# Fitting a minibinder to a pyridoxamine 5'-phosphate oxidase N-terminal domain

Our target was a pyridoxamine 5'-phosphate oxidase N-terminal domain-containing protein: MVEVLAELQDRTFERATAATARTYPPERRLTPEQLTSYLSRREYAVVGTTRPDGRPHASMSMYIRSGSAFWLPTVDGSVRARNLRTNPWLTMVIAENDDESHIAVIAEGPAELVPLDDLPADLRTAVDQNWPHVWKWVGLWIVLNTERVLSYAAEDAEP

We began with this 64-residue minibinder: SIEAYKKEIEELESIIEYIESKLEELSKAGDPSNEEIIEDLYDMLQNYYMKLFKVENKLDKAEQ

The binder met the site with its second helix. At one end, its E39, Y42 and D43 lay against target residues H57, G77, S78, V79 and R82. In the middle, its L45, Q46, Y49, M50, F53 and K54 faced a largely hydrophobic stretch that included the target's Y44, M62, V75, W131 and W137. At the far end, its E56 and D60 reached the target's H133 and K136.

Every structure and every effect on binding here was computed, not measured. A script chose the changes, and each variant was built on and compared with the best design so far, which I'll call the template.

## 1. E39D and Y42W

Relative to the starting design, E39D and Y42W made for a better predicted binder. The shorter acid at 39 kept its salt bridge to the target's R82 and still rested on V79. The larger ring at 42 covered the target's V75 and G77, where tyrosine had covered G77 and S78. Elsewhere, binder M50 picked up target M60, while binder L45 and Y49 let go of target V75. The changes came together, so neither could yet take the credit. This became the template.

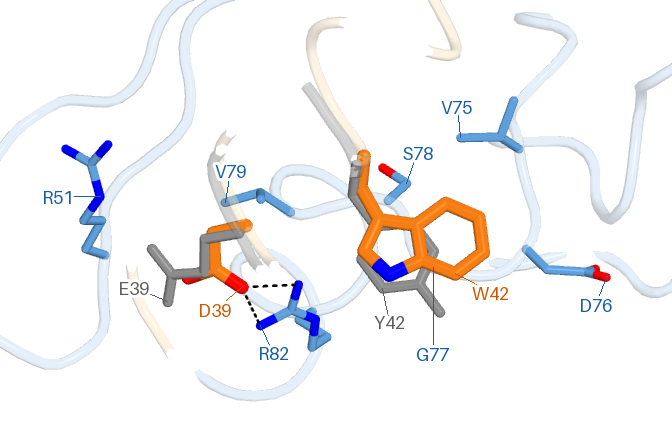
Y42W and E39D near target V75, G77, V79 and R82, with old side chains gray, new ones orange and target residues blue. Throughout, dashed lines are the polar contacts of just the one model drawn; the discussion ignores those that don't recur across predictions.

## 2. Q46N

With Q46N applied, predicted binding was maintained. Glutamine had leaned on the target's V75 and hydrogen-bonded to the backbone of P73 and V75. The shorter asparagine bonded to the backbone of target M60 instead, and binder D43 settled against target H57. Apparently one arrangement made up for the other. The template kept glutamine.

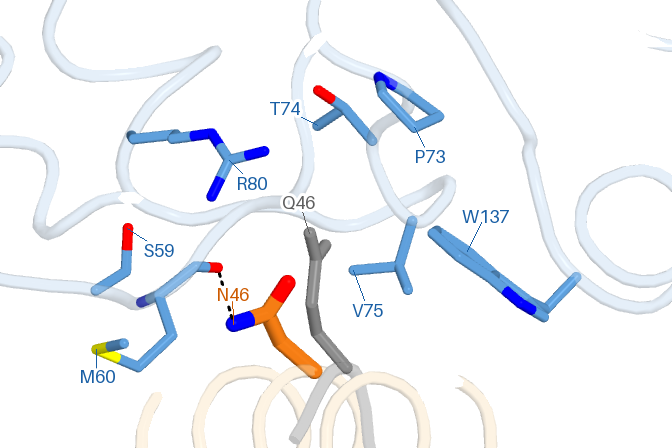
Q46N beside target M60, P73 and V75.

## 3. W42Y

W42Y was expected to weaken binding. Tyrosine still lay on the target's G77 but did not reach V75. Notice that this undid just half of the first variant, which suggests that tryptophan's broader ring was useful in its own right. W42 stayed.

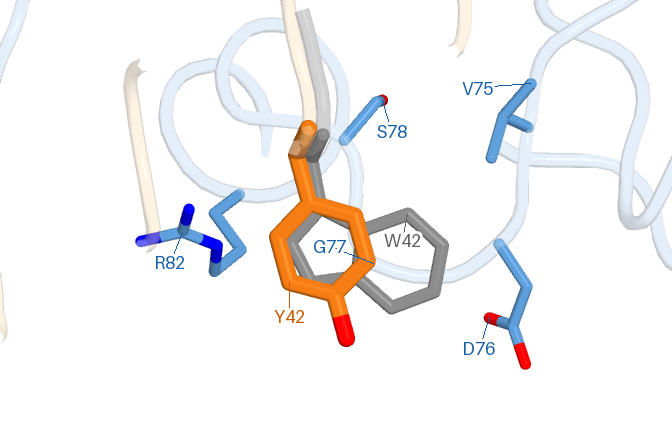
W42Y beside target V75 and G77.

## 4. K54A and E56K

Given K54A and E56K, the binder was predicted to bind worse. K54 had only grazed the target's Y44, whereas E56 had rested on H133 and formed a salt bridge with K136. The variant could not be placed reliably, so its contacts were unknown. Putting a positive charge opposite a lysine seemed the likelier culprit, though the pair could not establish that. Neither change was kept.

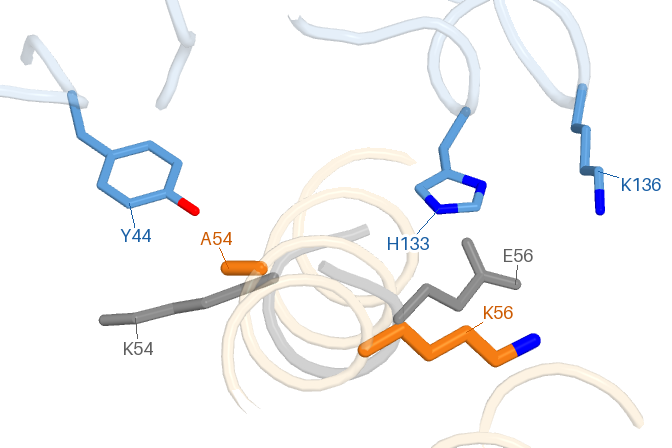
E56K and K54A with target Y44, H133 and K136.

## 5. Q46I

The Q46I variant showed far weaker predicted binding than the template, with no dependable pose. Isoleucine is branched and nonpolar, and its side chain cannot make the hydrogen bonds that glutamine offered the backbone of target P73 and V75. Since asparagine had been tolerated, I would infer that polarity mattered here. We kept Q46.

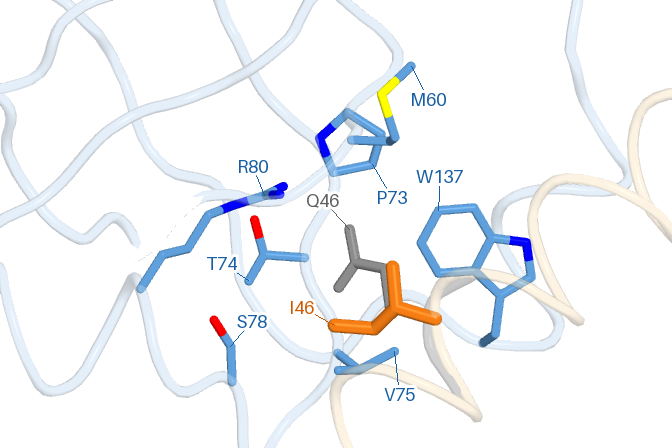
Q46I, laid onto the template's pose, near target P73, V75 and R80.

## 6. E56K

Relative to the template, E56K alone made for a poorer predicted binder. Its placement was uncertain, but the charge reversal ruled out the salt bridge to target K136 and probably added repulsion. So the loss in variant 4 did not require K54A. E56 stayed.

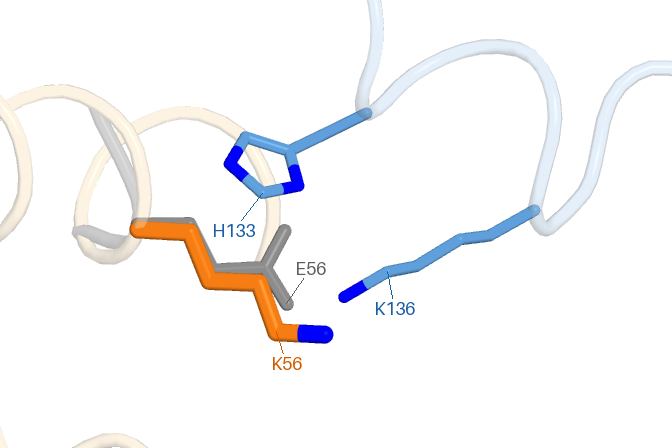
E56K, superposed on the template's pose, with target H133 and K136.

## 7. M50A

With M50A applied, predicted binding was greatly reduced, and no trustworthy pose emerged. Methionine had sat in the middle of the interface, among the target's Y44, M60, S61, M62 and W137. Alanine's lone methyl group presumably left that space unfilled. The template retained methionine.

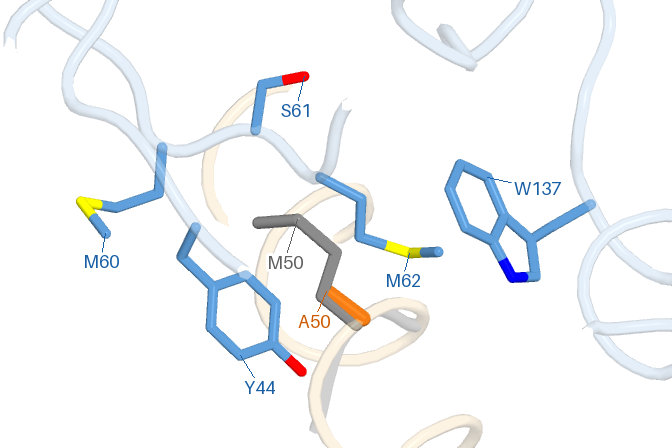
M50A, laid onto the template's pose, among target Y44, M60, S61, M62 and W137.

## 8. W42Y and D43L

W42Y with D43L was expected to weaken binding severely, and the binder's position became unclear. W42 had covered target V75 and G77, and D43 had hydrogen-bonded to target H57, which a leucine side chain cannot do. W42Y alone had cost less, so losing that polar partner probably added to the damage. Both changes were dropped.

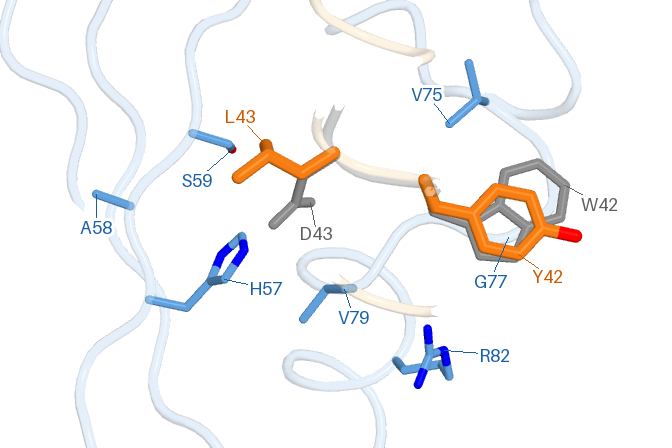
W42Y and D43L, superposed on the template's pose, near target H57, V75 and G77.

## 9. D39A and F53Y

Given D39A and F53Y, the binder would likely bind worse, according to the model. Alanine removed the charge that paired with target R82. Tyrosine added a hydroxyl to a ring that had nestled among target M62, W131, H133 and V134. Either might have hurt, and with no secure pose I can't divide the blame. The template was unchanged.

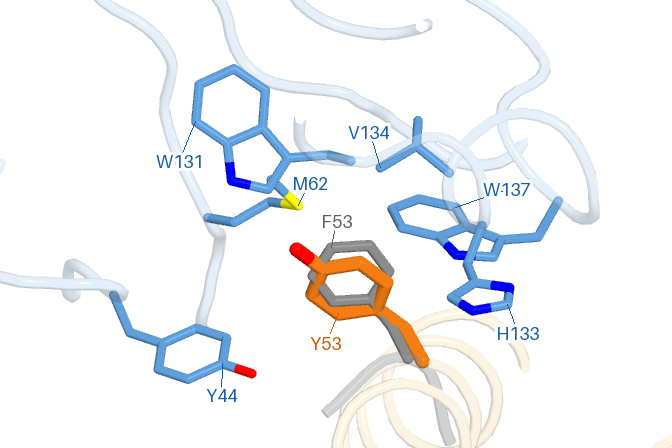
F53Y among target M62, W131, H133 and V134.

## 10. M50I and E56N

The variant with M50I and E56N showed weaker predicted binding than the template. Isoleucine still touched the target's Y44, M60 and S61, but lost M62 and W137, which the longer, more flexible methionine had reached. Asparagine stayed on target H133 but, lacking a charge, lost the salt bridge to K136. Both losses plausibly contributed, and neither change was kept.

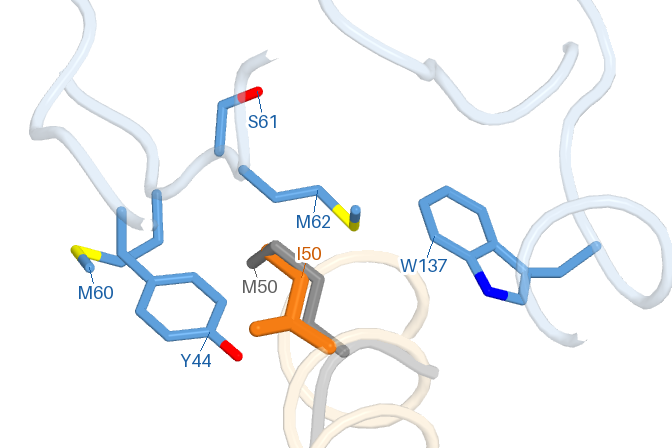
M50I among target Y44, M60, S61, M62 and W137.

## 11. Y49P and D60E

Relative to the template, Y49P and D60E made for a far poorer predicted binder, with no convincing pose. Y49 had lain against target W137, and D60 had hydrogen-bonded to target H133. Proline both removes the aromatic ring and disrupts a helix's backbone hydrogen bonding, so it is my main suspect, although the longer acid was never tested alone. We kept neither.

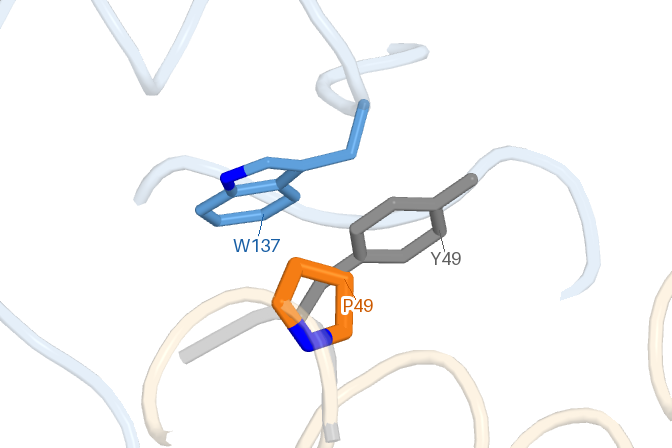
Y49P beside target W137.

## 12. Q46Y

With Q46Y applied, predicted binding was reduced, and the pose was left in doubt. Tyrosine has a hydroxyl, but at the tip of a bulky, rigid ring. It probably could not copy glutamine's approach to the backbone of target P73 and V75. Q46 stayed.

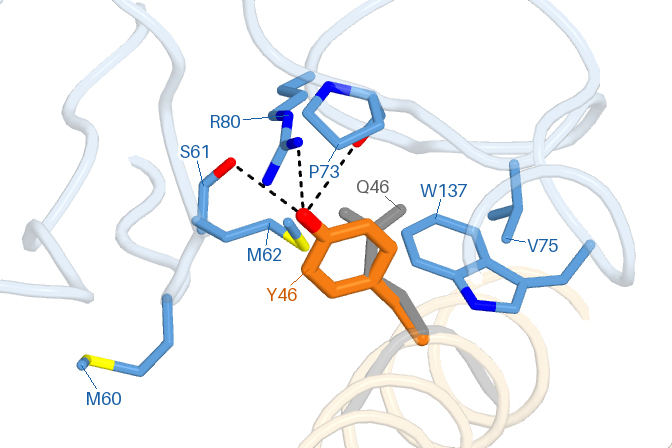
Q46Y near target M60, P73, V75 and W137.

## 13. D43E

D43E on the binder was expected to weaken binding. The charge was the same and the side chain only one methylene longer, yet the binder could no longer be placed with confidence. Perhaps the hydrogen bond to target H57 depended on aspartate's shorter reach. The template kept D43.

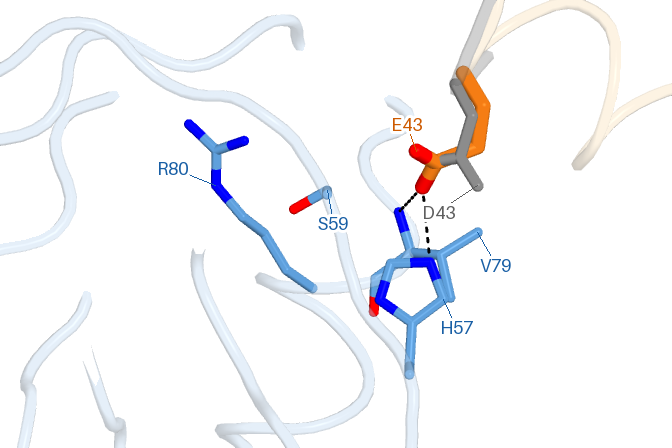
Binder change D43E near target H57 and S59.

## 14. D43M and Q46F

Given D43M and Q46F, the binder was predicted to bind far worse and had no reliable pose. Hydrophobic side chains replaced the groups that had hydrogen-bonded to target H57 and to the backbone of P73 and V75. The result agreed with earlier losses at both positions without telling us each one's share. Both changes were discarded.

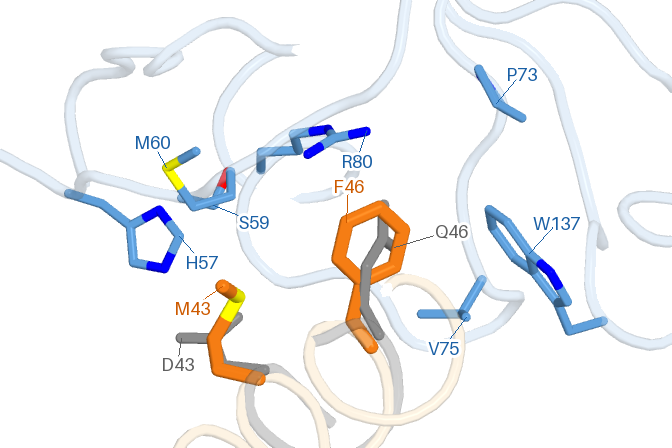
Q46F and D43M, laid onto the template's pose, near target H57, P73 and V75.

## 15. D43N and N47Y

The variant with D43N and N47Y showed weaker predicted binding, and its placement was unresolved. Asparagine kept aspartate's size opposite target H57 but gave up the charge. Tyrosine added bulk where N47 had only brushed target M60. Lost charge or crowding could each explain the result. The template stood.

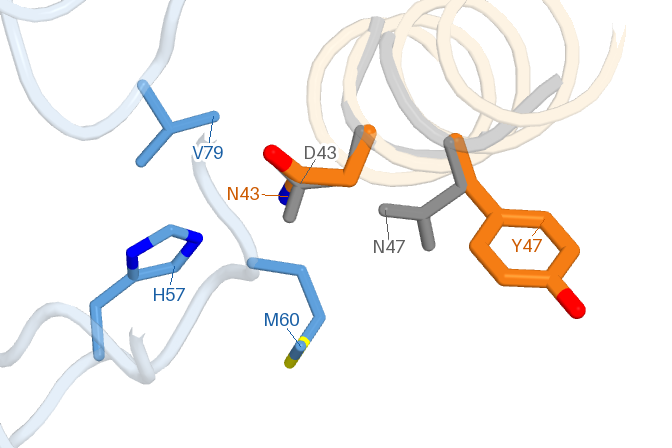
D43N and N47Y, superposed on the template's pose, with target H57 and M60.

## 16. F53L

Relative to the template, F53L made for a far better predicted binder. Leucine touched the same target residues as phenylalanine, M62, W131, H133 and V134, so its own contacts did not explain the gain. But look at its neighbors. Binder K54 gained a salt bridge to target E43, and binder N57 gained a hydrogen bond to the backbone of target N130. The smaller side chain may have let the helix seat better. This became the template.

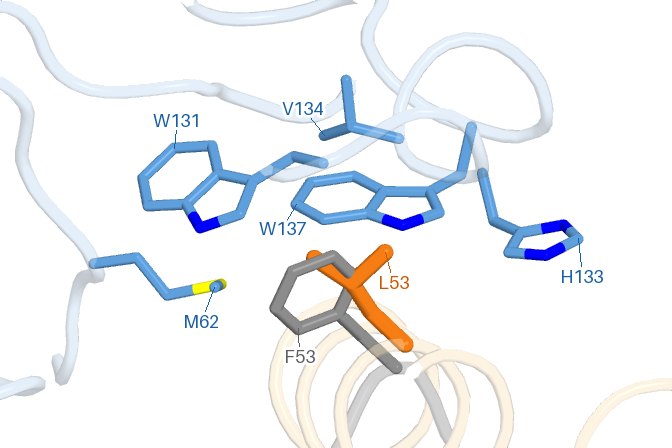
F53L among target M62, W131, H133 and V134.

## 17. N57S

With N57S applied, predicted binding was about the same. Serine lost asparagine's hydrogen bond to the backbone of target N130 and found no consistent partner. That bond was therefore unlikely to be the main reason F53L had helped. The template kept N57.

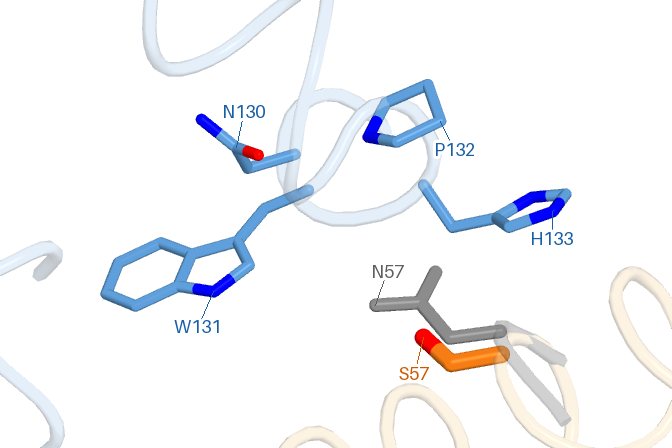
N57S near target N130 and H133.

## 18. Q46E and L53T

Q46E with L53T was expected to improve binding. Like glutamine in this template, glutamate hydrogen-bonded to the backbone of target V75 and lay against V75 and W137, but its charge added a salt bridge to R80. Threonine gave up leucine's packing against target M62, W131, H133 and V134, and hydrogen-bonded to W137 instead. Neither change was tested alone, so the gain belonged to the pair. Both were carried forward.

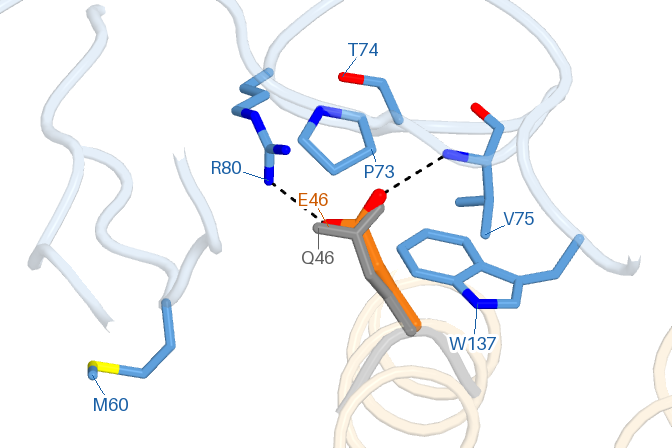
Q46E near target V75, R80 and W137.

## The final design

The best design overall carried E39D, Y42W, Q46E and F53T relative to the start: SIEAYKKEIEELESIIEYIESKLEELSKAGDPSNEEIIDDLWDMLENYYMKLTKVENKLDKAEQ

Its interface was modelled with confidence, and its predicted binding was far better than that of the starting design.

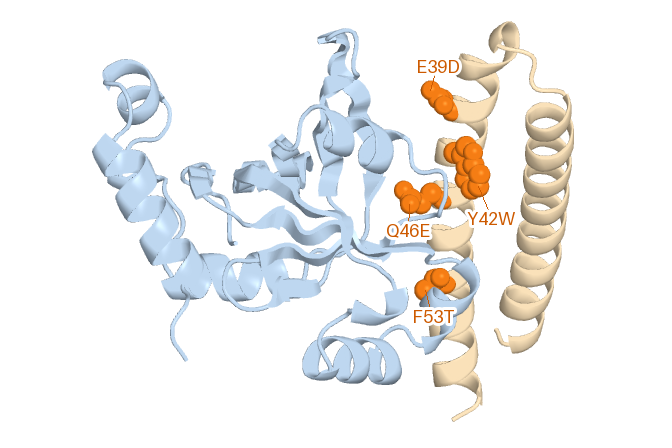
The whole final complex, with the target pale blue, the binder pale orange and side chains that differ from the start as orange spheres.

## What this target wants

So what did the predictions favor? In the middle of the binder's helix, they favored a long, flexible hydrophobic side chain, M50, reaching target M62 and W137. Toward one end, they preferred tryptophan to tyrosine at 42, covering target V75 and G77. At 53, less bulk than phenylalanine was favored: leucine on its own, then threonine in company with E46.

Around these, the predictions favored well-placed polar groups. Position 46 did best with an amide or acid able to hydrogen-bond to the target's backbone, with glutamate also pairing with target R80. Position 43 favored aspartate facing target H57, and 56 favored an acid facing target K136. The final design also paired binder D39 with target R82, K54 with target E43, Y49 with target W137 and D60 with target H133, though none of those binder residues was changed in isolation. Position 57 accepted either asparagine or serine.

The predictions argued against shrinking M50, putting a positive charge at 56, lengthening D43, and placing hydrophobic or aromatic side chains at 46. With less certainty, because they came only alongside other changes, they also argued against hydrophobic residues at 43 and proline within the binding helix.